Researcher: The binder covers a patch of loops and short helical stretches, rich in aromatic and aliphatic side chains, on a macro domain-containing protein from Enterobacterales.

The target sequence is: MNIVSGDLLSQDTTCIVNPWNMNFIPHWLLLPGGVSGQLKKKAGPAPFREVTHHGLLWPGRAVLTGGGLLNKPIIHVAGLNALWRSSLVIVSRCTIAALNLAEQEGFASVALPLIGAGTGGLTPAKSLSAMKSAVGMSQYRGEVRIVLWSESKEVCLCQQ

The starting design, a 73-residue minibinder with three helices, is: MKLNLTRAEDIALAQLVNQIKAAVRAGDFDGARRLYRRRIRIFKRGGLPEAYLAEIRADFRQLVREEKERRAQ

Predicted starting complex, target first:
Amino acid sequence: MNIVSGDLLSQDTTCIVNPWNMNFIPHWLLLPGGVSGQLKKKAGPAPFREVTHHGLLWPGRAVLTGGGLLNKPIIHVAGLNALWRSSLVIVSRCTIAALNLAEQEGFASVALPLIGAGTGGLTPAKSLSAMKSAVGMSQYRGEVRIVLWSESKEVCLCQQ
Amino acid sequence: MKLNLTRAEDIALAQLVNQIKAAVRAGDFDGARRLYRRRIRIFKRGGLPEAYLAEIRADFRQLVREEKERRAQ
């Protein structure tokens, strides 16, 4: 497992993980910010139409889509409950579900953002701790890359 | 699965999230409960299974519990 600072969407991993919601509301009605908003701009609408086709995505679950214009697969995880909040349990389940899909697909590497941080209400440190524990329990044999954006650099320094 | 909701109901589901959170943060627990009950009715009309409704109820109870604990400190 590698922890890096940078742009999730620019990683050279086989796939990336998109922190998503339960898919209760049509994607065209939501004006997503953060990772999902940047992803929609770079990949276009096609991956989100695929997510909509899956219907309800319960917290902690994951679905795989194509990448549209990003041209690499995307694993979408339901990192928020029905009140758009996260928890350590949801973060752990999302991480495990994403890595299980990556293993099933034979992906050599996967890049993940901090799940449940920001809108989800978890501090970056709590999200990272839950994700590291989940990665340690996972049987995924590829490279796991946790990508911290620049405003989360404090978490990386605290590990020293 | 997809919920069978009108456009107005989709909009209401999104709006109610922040309204419920704001009411709880303000300590208006009765107001928050009224908003949450409206949200549950929309989900039921849309066909959300009872197992999912049970988790949504638990999520609301936890939100209220956390705020009451914060206020008691």

Modeller: Every structure and effect on binding here comes from computation rather than measurement. Each variant is compared with the parent sequence, meaning the best binder so far.

Researcher: In helix 1, binder V17 rests against target L83 and W84. Does V17P make this binder stickier?

Modeller: No, it is predicted to be less sticky. Proline keeps both contacts, but lacks the amide hydrogen used in helical hydrogen bonding, which may be costly in this sequence.

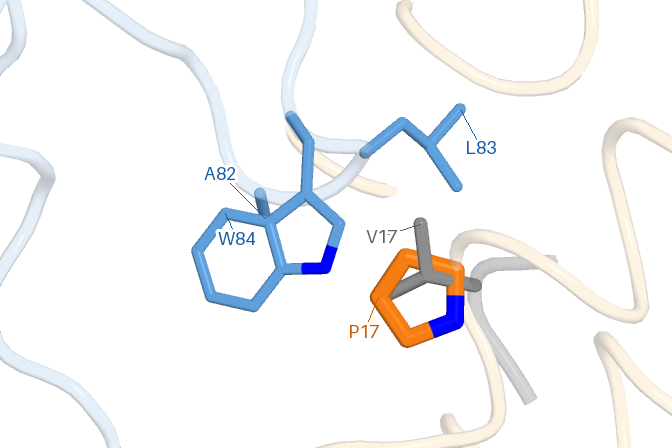
V17P beside target A82, L83 and W84, with the old side chain gray, the new one orange and target residues blue. Dashes in these pictures mark polar contacts in a single prediction; the description keeps to bonds found in a majority of the models.

Researcher: In helix 3, binder Y52 lies against target L56 and W58. Does Y52L represent an improvement?

Modeller: No, a predicted regression. Leucine keeps those partners and reaches target M22, but perhaps fits them less well than a flat ring does.

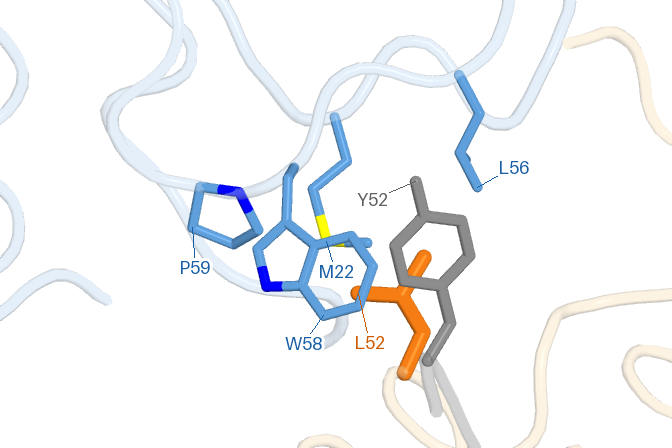
Y52L among target M22, L56, W58 and P59.

Researcher: One turn along, binder I56 touches target A82. Which direction does binding move with I56A?

Modeller: Sharply downward in the prediction. Alanine makes no lasting target contact, so shortening the side chain probably leaves a gap.

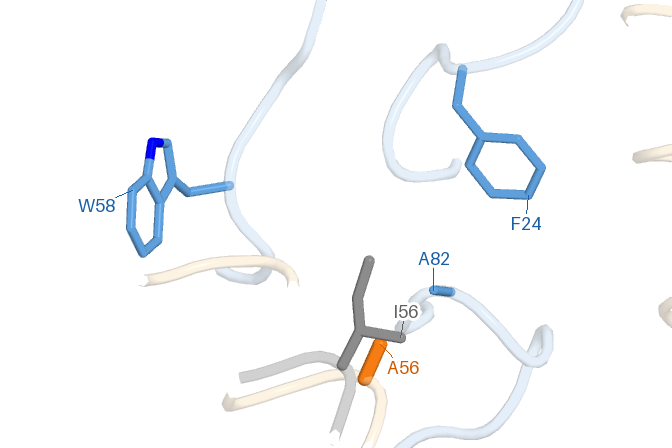
I56A with target F24, W58 and A82.

Researcher: In helix 2, binder F43 meets target F24. Does F43G make the binder stickier?

Modeller: No, far less sticky, as modelled. The contact disappears, although binder Y52 now reaches target F24. Losing the ring is the likely cost, and flexible glycine may also loosen the helix.

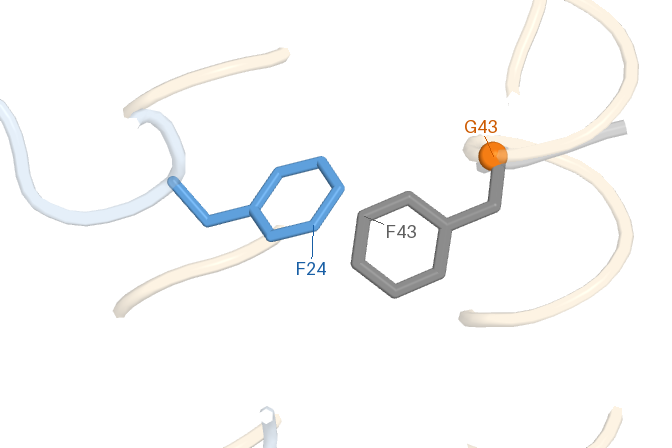
F43G with target F24.

Researcher: In helix 1, binder D10 touches target P26, while V17 meets target L83 and W84. Is D10Q+V17P an improvement?

Modeller: No, a large predicted regression. Both positions keep their partners, and glutamine adds target L29. The contacts don't explain the drop.

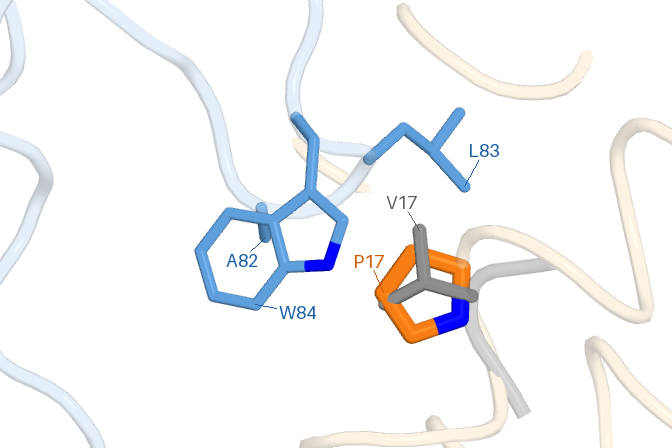
The V17P substitution of this pair, with target A82, L83 and W84.

Researcher: Binder N18 and L48 graze target W84 and L56, respectively. Binder Y52 meets target L56 and W58, and binder D59 meets target N81. Which way does binding move with N18Q+L48A+Y52S+D59E?

Modeller: Steeply downward, with no reliable placement predicted for the binder. Losing the ring at 52 may contribute, as Y52L suggests, but the substitutions can't be separated.

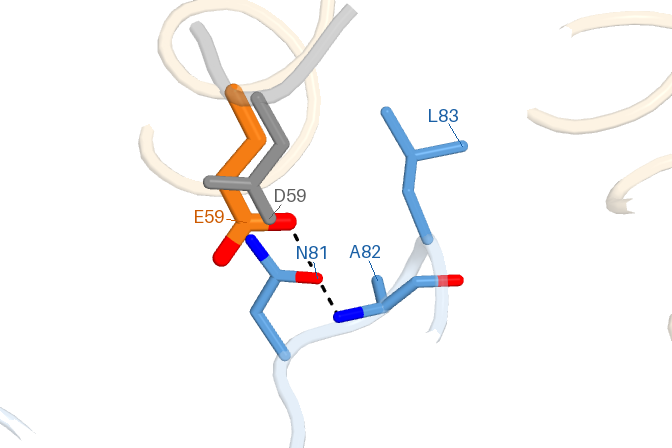
D59E with target N81, A82 and L83.

Researcher: Back at binder D10, against target P26, does D10L make the binder stickier?

Modeller: No, it is computed to be less sticky. Leucine touches target I25, P26 and L29, so wider hydrophobic contact brings no benefit here, for reasons that remain unclear.

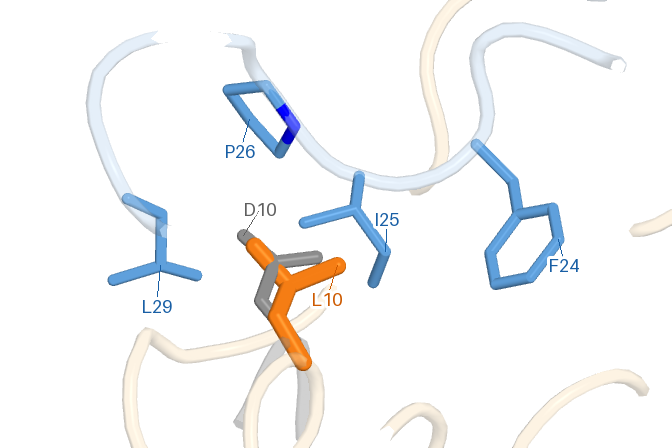
D10L with target F24, I25, P26 and L29.

Researcher: Binder K2 brushes target H53 and G55, and binder L13 has no regular partner. Binder V17 and I20 share target L83, with V17 also on target W84. Does K2R+L13F+V17M+I20P improve binding?

Modeller: No, the prediction is a large regression, without a dependable bound structure. Proline at 20 might distort helix 1, or the larger side chains might crowd the interface.

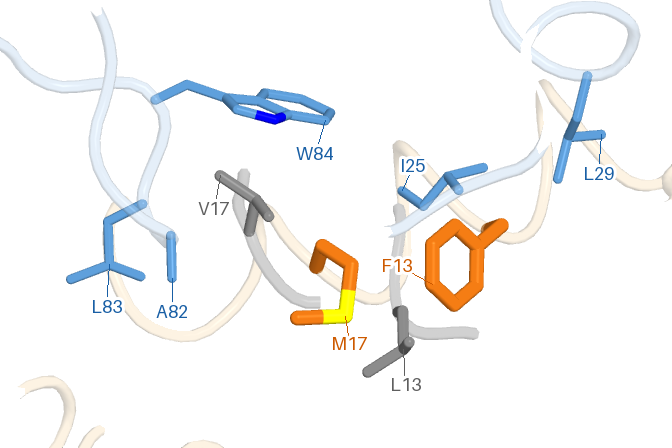
V17M and L13F overlaid on the earlier design's pose, with target I25, L29, A82, L83 and W84.

Researcher: Returning to binder F43, against target F24, where does binding go with F43A?

Modeller: Far downward, as modelled. Alanine loses that contact, and amid other rearrangements binder M1 loses its hydrogen bond to target L56, and binder I56 leaves target A82. Since helix-friendly alanine suffers as glycine does, the missing ring is probably the common cause.

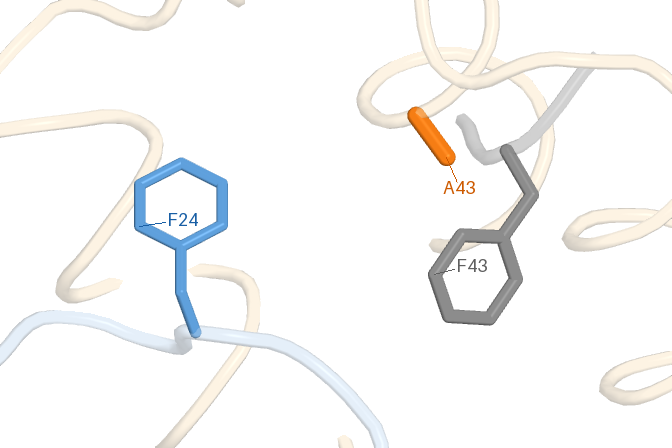
F43A with target F24.

Researcher: In the opening loop, binder M1 lies against target L56, and their backbones share a hydrogen bond. Does M1Y make the binder stickier?

Modeller: No, it is predicted to be much less sticky. Tyrosine keeps that bond and adds another to the backbone of target H54, but no longer nestles against L56. The fit of methionine's flexible side chain seems to matter.

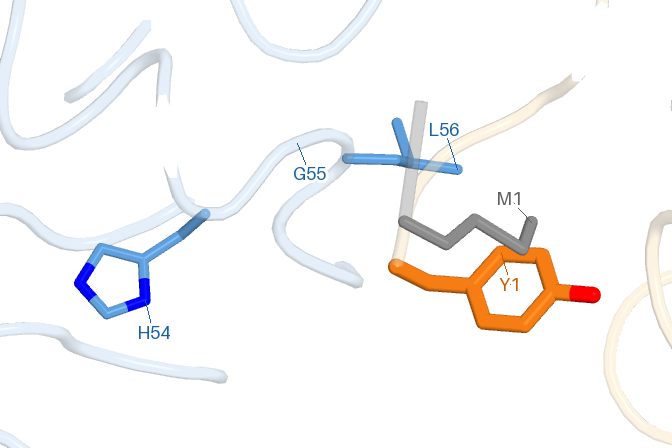
M1Y with target H54, G55 and L56.

Researcher: Binder A14 in helix 1 touches target W84, and binder R39 in helix 2 hydrogen-bonds to the backbone of target A82. Is A14S+R39Q an improvement?

Modeller: Yes, a predicted improvement, and this becomes the parent sequence. Serine sits against target I25 instead, while glutamine keeps the hydrogen bond without the charge. Binder M1 gains a backbone bond to target H54 and binder V17 reaches target F24, though binder K21 leaves target R85. The binder may settle more comfortably, but neither substitution can take the credit alone.

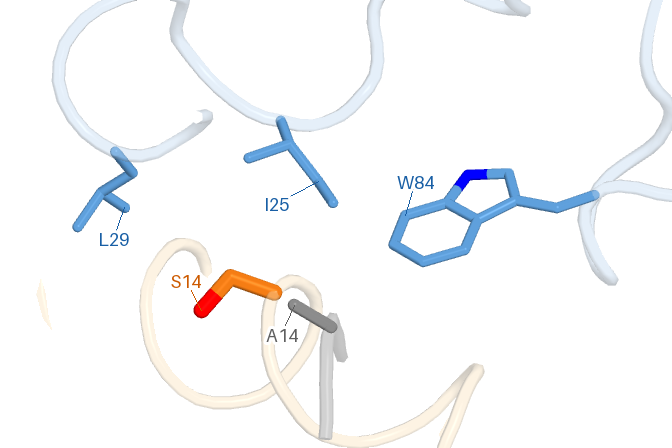
A14S with target I25, L29 and W84.

Researcher: Binder R7 leans on target W28, and binder E55 both touches and hydrogen-bonds to target W58. Which direction does binding move with R7D+E55Q?

Modeller: Nowhere; predicted binding stays about flat, so the pair isn't kept. Aspartate loses target W28, and glutamine touches target W58 without the bond. Those interactions may matter little, or be offset as binder F43 reaches target A82.

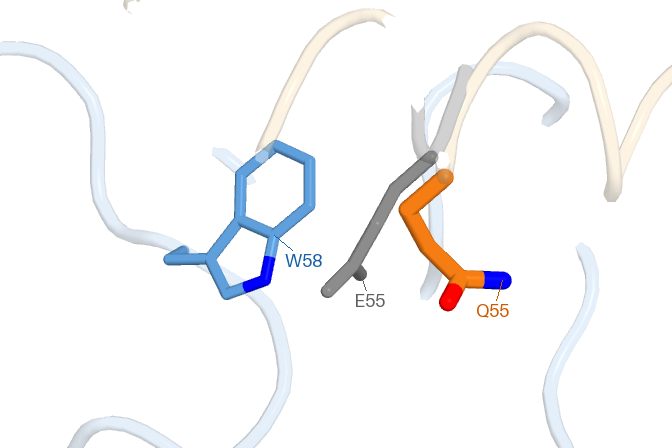
E55Q with target W58.

Researcher: In helix 1, binder I11 contacts target L29. Does I11F make the binder stickier?

Modeller: No, about equally sticky in the prediction, and isoleucine stays. The ring only skims L29, suggesting that close contact here isn't critical.

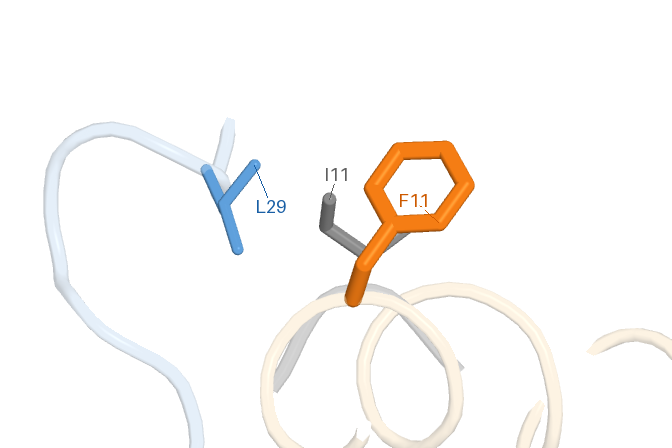
I11F with target L29.

Researcher: Binder V17 now touches target F24, L83 and W84. Does V17P improve on the parent sequence carrying A14S+R39Q?

Modeller: Yes, a computed improvement, and it is carried forward. Proline holds target L83 and W84 but releases F24. Binder K21 regains target R85 and binder F43 adds target A82, while the bond to target H54 goes. The same substitution hurts the starting design, so A14S+R39Q may seat the helix in a way that suits proline.

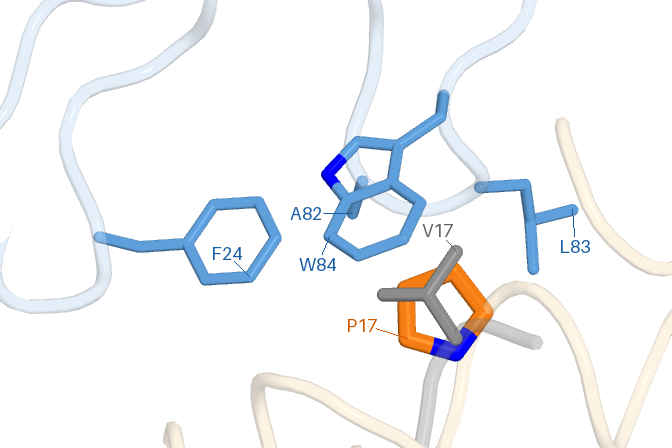
V17P with target F24, A82, L83 and W84.

Researcher: Binder N4, in the opening loop, has no lasting partner. Binder D10 touches target P26, and binder L48 and E55 meet target W58, E55 with a hydrogen bond. Which way does binding move with N4H+D10Q+L48V+E55Q?

Modeller: Upward in the prediction, so all four enter the parent sequence. Histidine still lacks a partner, the glutamines keep target P26 and W58, minus the bond, and valine just brushes target L56. Binder L3 gains target F24, which might help, as might shedding two negative charges near nonpolar surface. No single substitution is isolated.

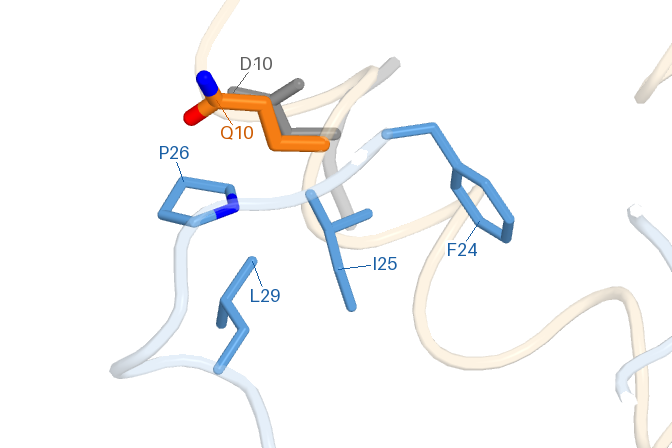
D10Q with target F24, I25, P26 and L29.

Researcher: Binder K21 hydrogen-bonds to the backbone of target L83 and touches target R85. In binder helix 3, Y52 meets target L56 and W58, D59 hydrogen-bonds to target N81, and F60 grazes target L83. Does K21E+Y52F+D59N+F60Y make the binder stickier?

Modeller: No, far less sticky as modelled, with no trustworthy bound arrangement. Reversing the charge at 21 or altering the polar groups of helix 3 could disrupt those contacts, but the cause is unresolved.

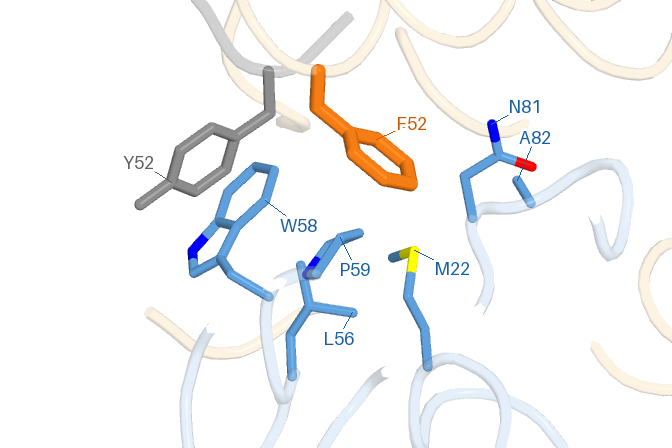
Y52F with target M22, L56, W58, P59, N81 and A82.

Researcher: In helix 1, binder L13 now touches target F24, and binder P17 meets target L83 and W84. Is L13V+P17F an improvement?

Modeller: No, a large predicted regression. Both positions keep their partners, but binder N18 loses target W84. The bulky ring may displace its neighbor, or valine may suit the helix less well.

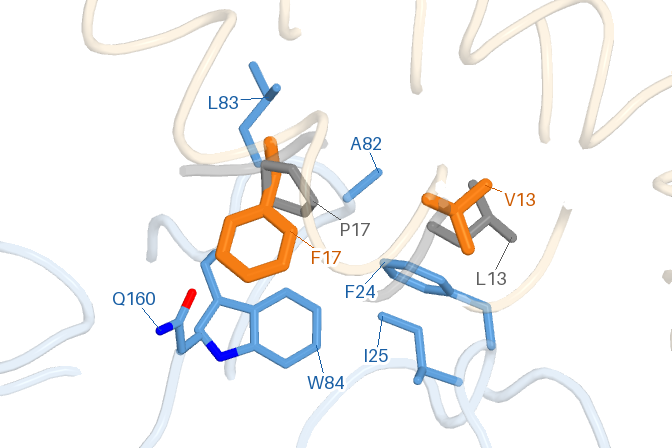
P17F and L13V with target F24, I25, A82, L83 and W84.

Researcher: Which design is best overall?

Modeller: The one carrying N4H+D10Q+A14S+V17P+R39Q+L48V+E55Q. It is predicted to bind far better than the start, with a confidently modelled interface.

Its sequence is: MKLHLTRAEQIALSQLPNQIKAAVRAGDFDGARRLYRRQIRIFKRGGVPEAYLAQIRADFRQLVREEKERRAQ

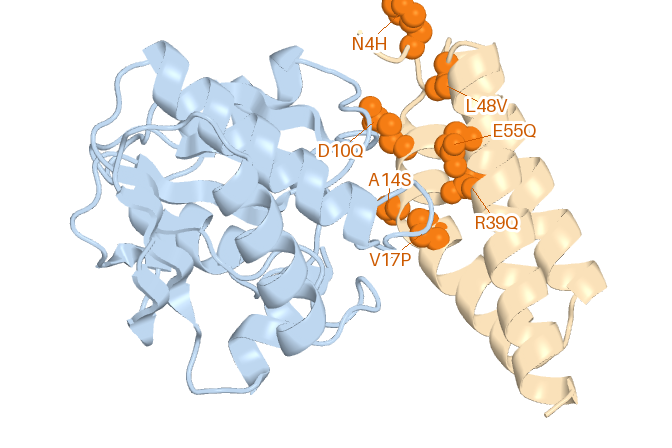
The whole final complex, with the target pale blue, the binder pale orange and side chains that differ from the start as orange spheres.

Researcher: What does this target want from a binder?

Modeller: The predictions favor well-fitted hydrophobic side chains: methionine at binder position 1 against target L56, phenylalanine at 43 against target F24, tyrosine at 52 across target L56 and W58, and isoleucine at 56 against target A82. At 17, compact proline suits target L83 and W84, but is favored only once A14S+R39Q is present.

Around these, the best design has polar links, none examined alone. Binder K21 and Q39 hydrogen-bond to the target backbone at L83 and A82, binder D59 bonds to target N81, and binder E66 forms a salt bridge with target R85. Neutral glutamines at 10 and 55 are favored as part of a group, while 7 and 11 appear tolerant.

The predictions argue against shrinking binder positions 43, 52 or 56, placing tyrosine at 1 or leucine at 10, and assuming that extra contacts mean tighter binding.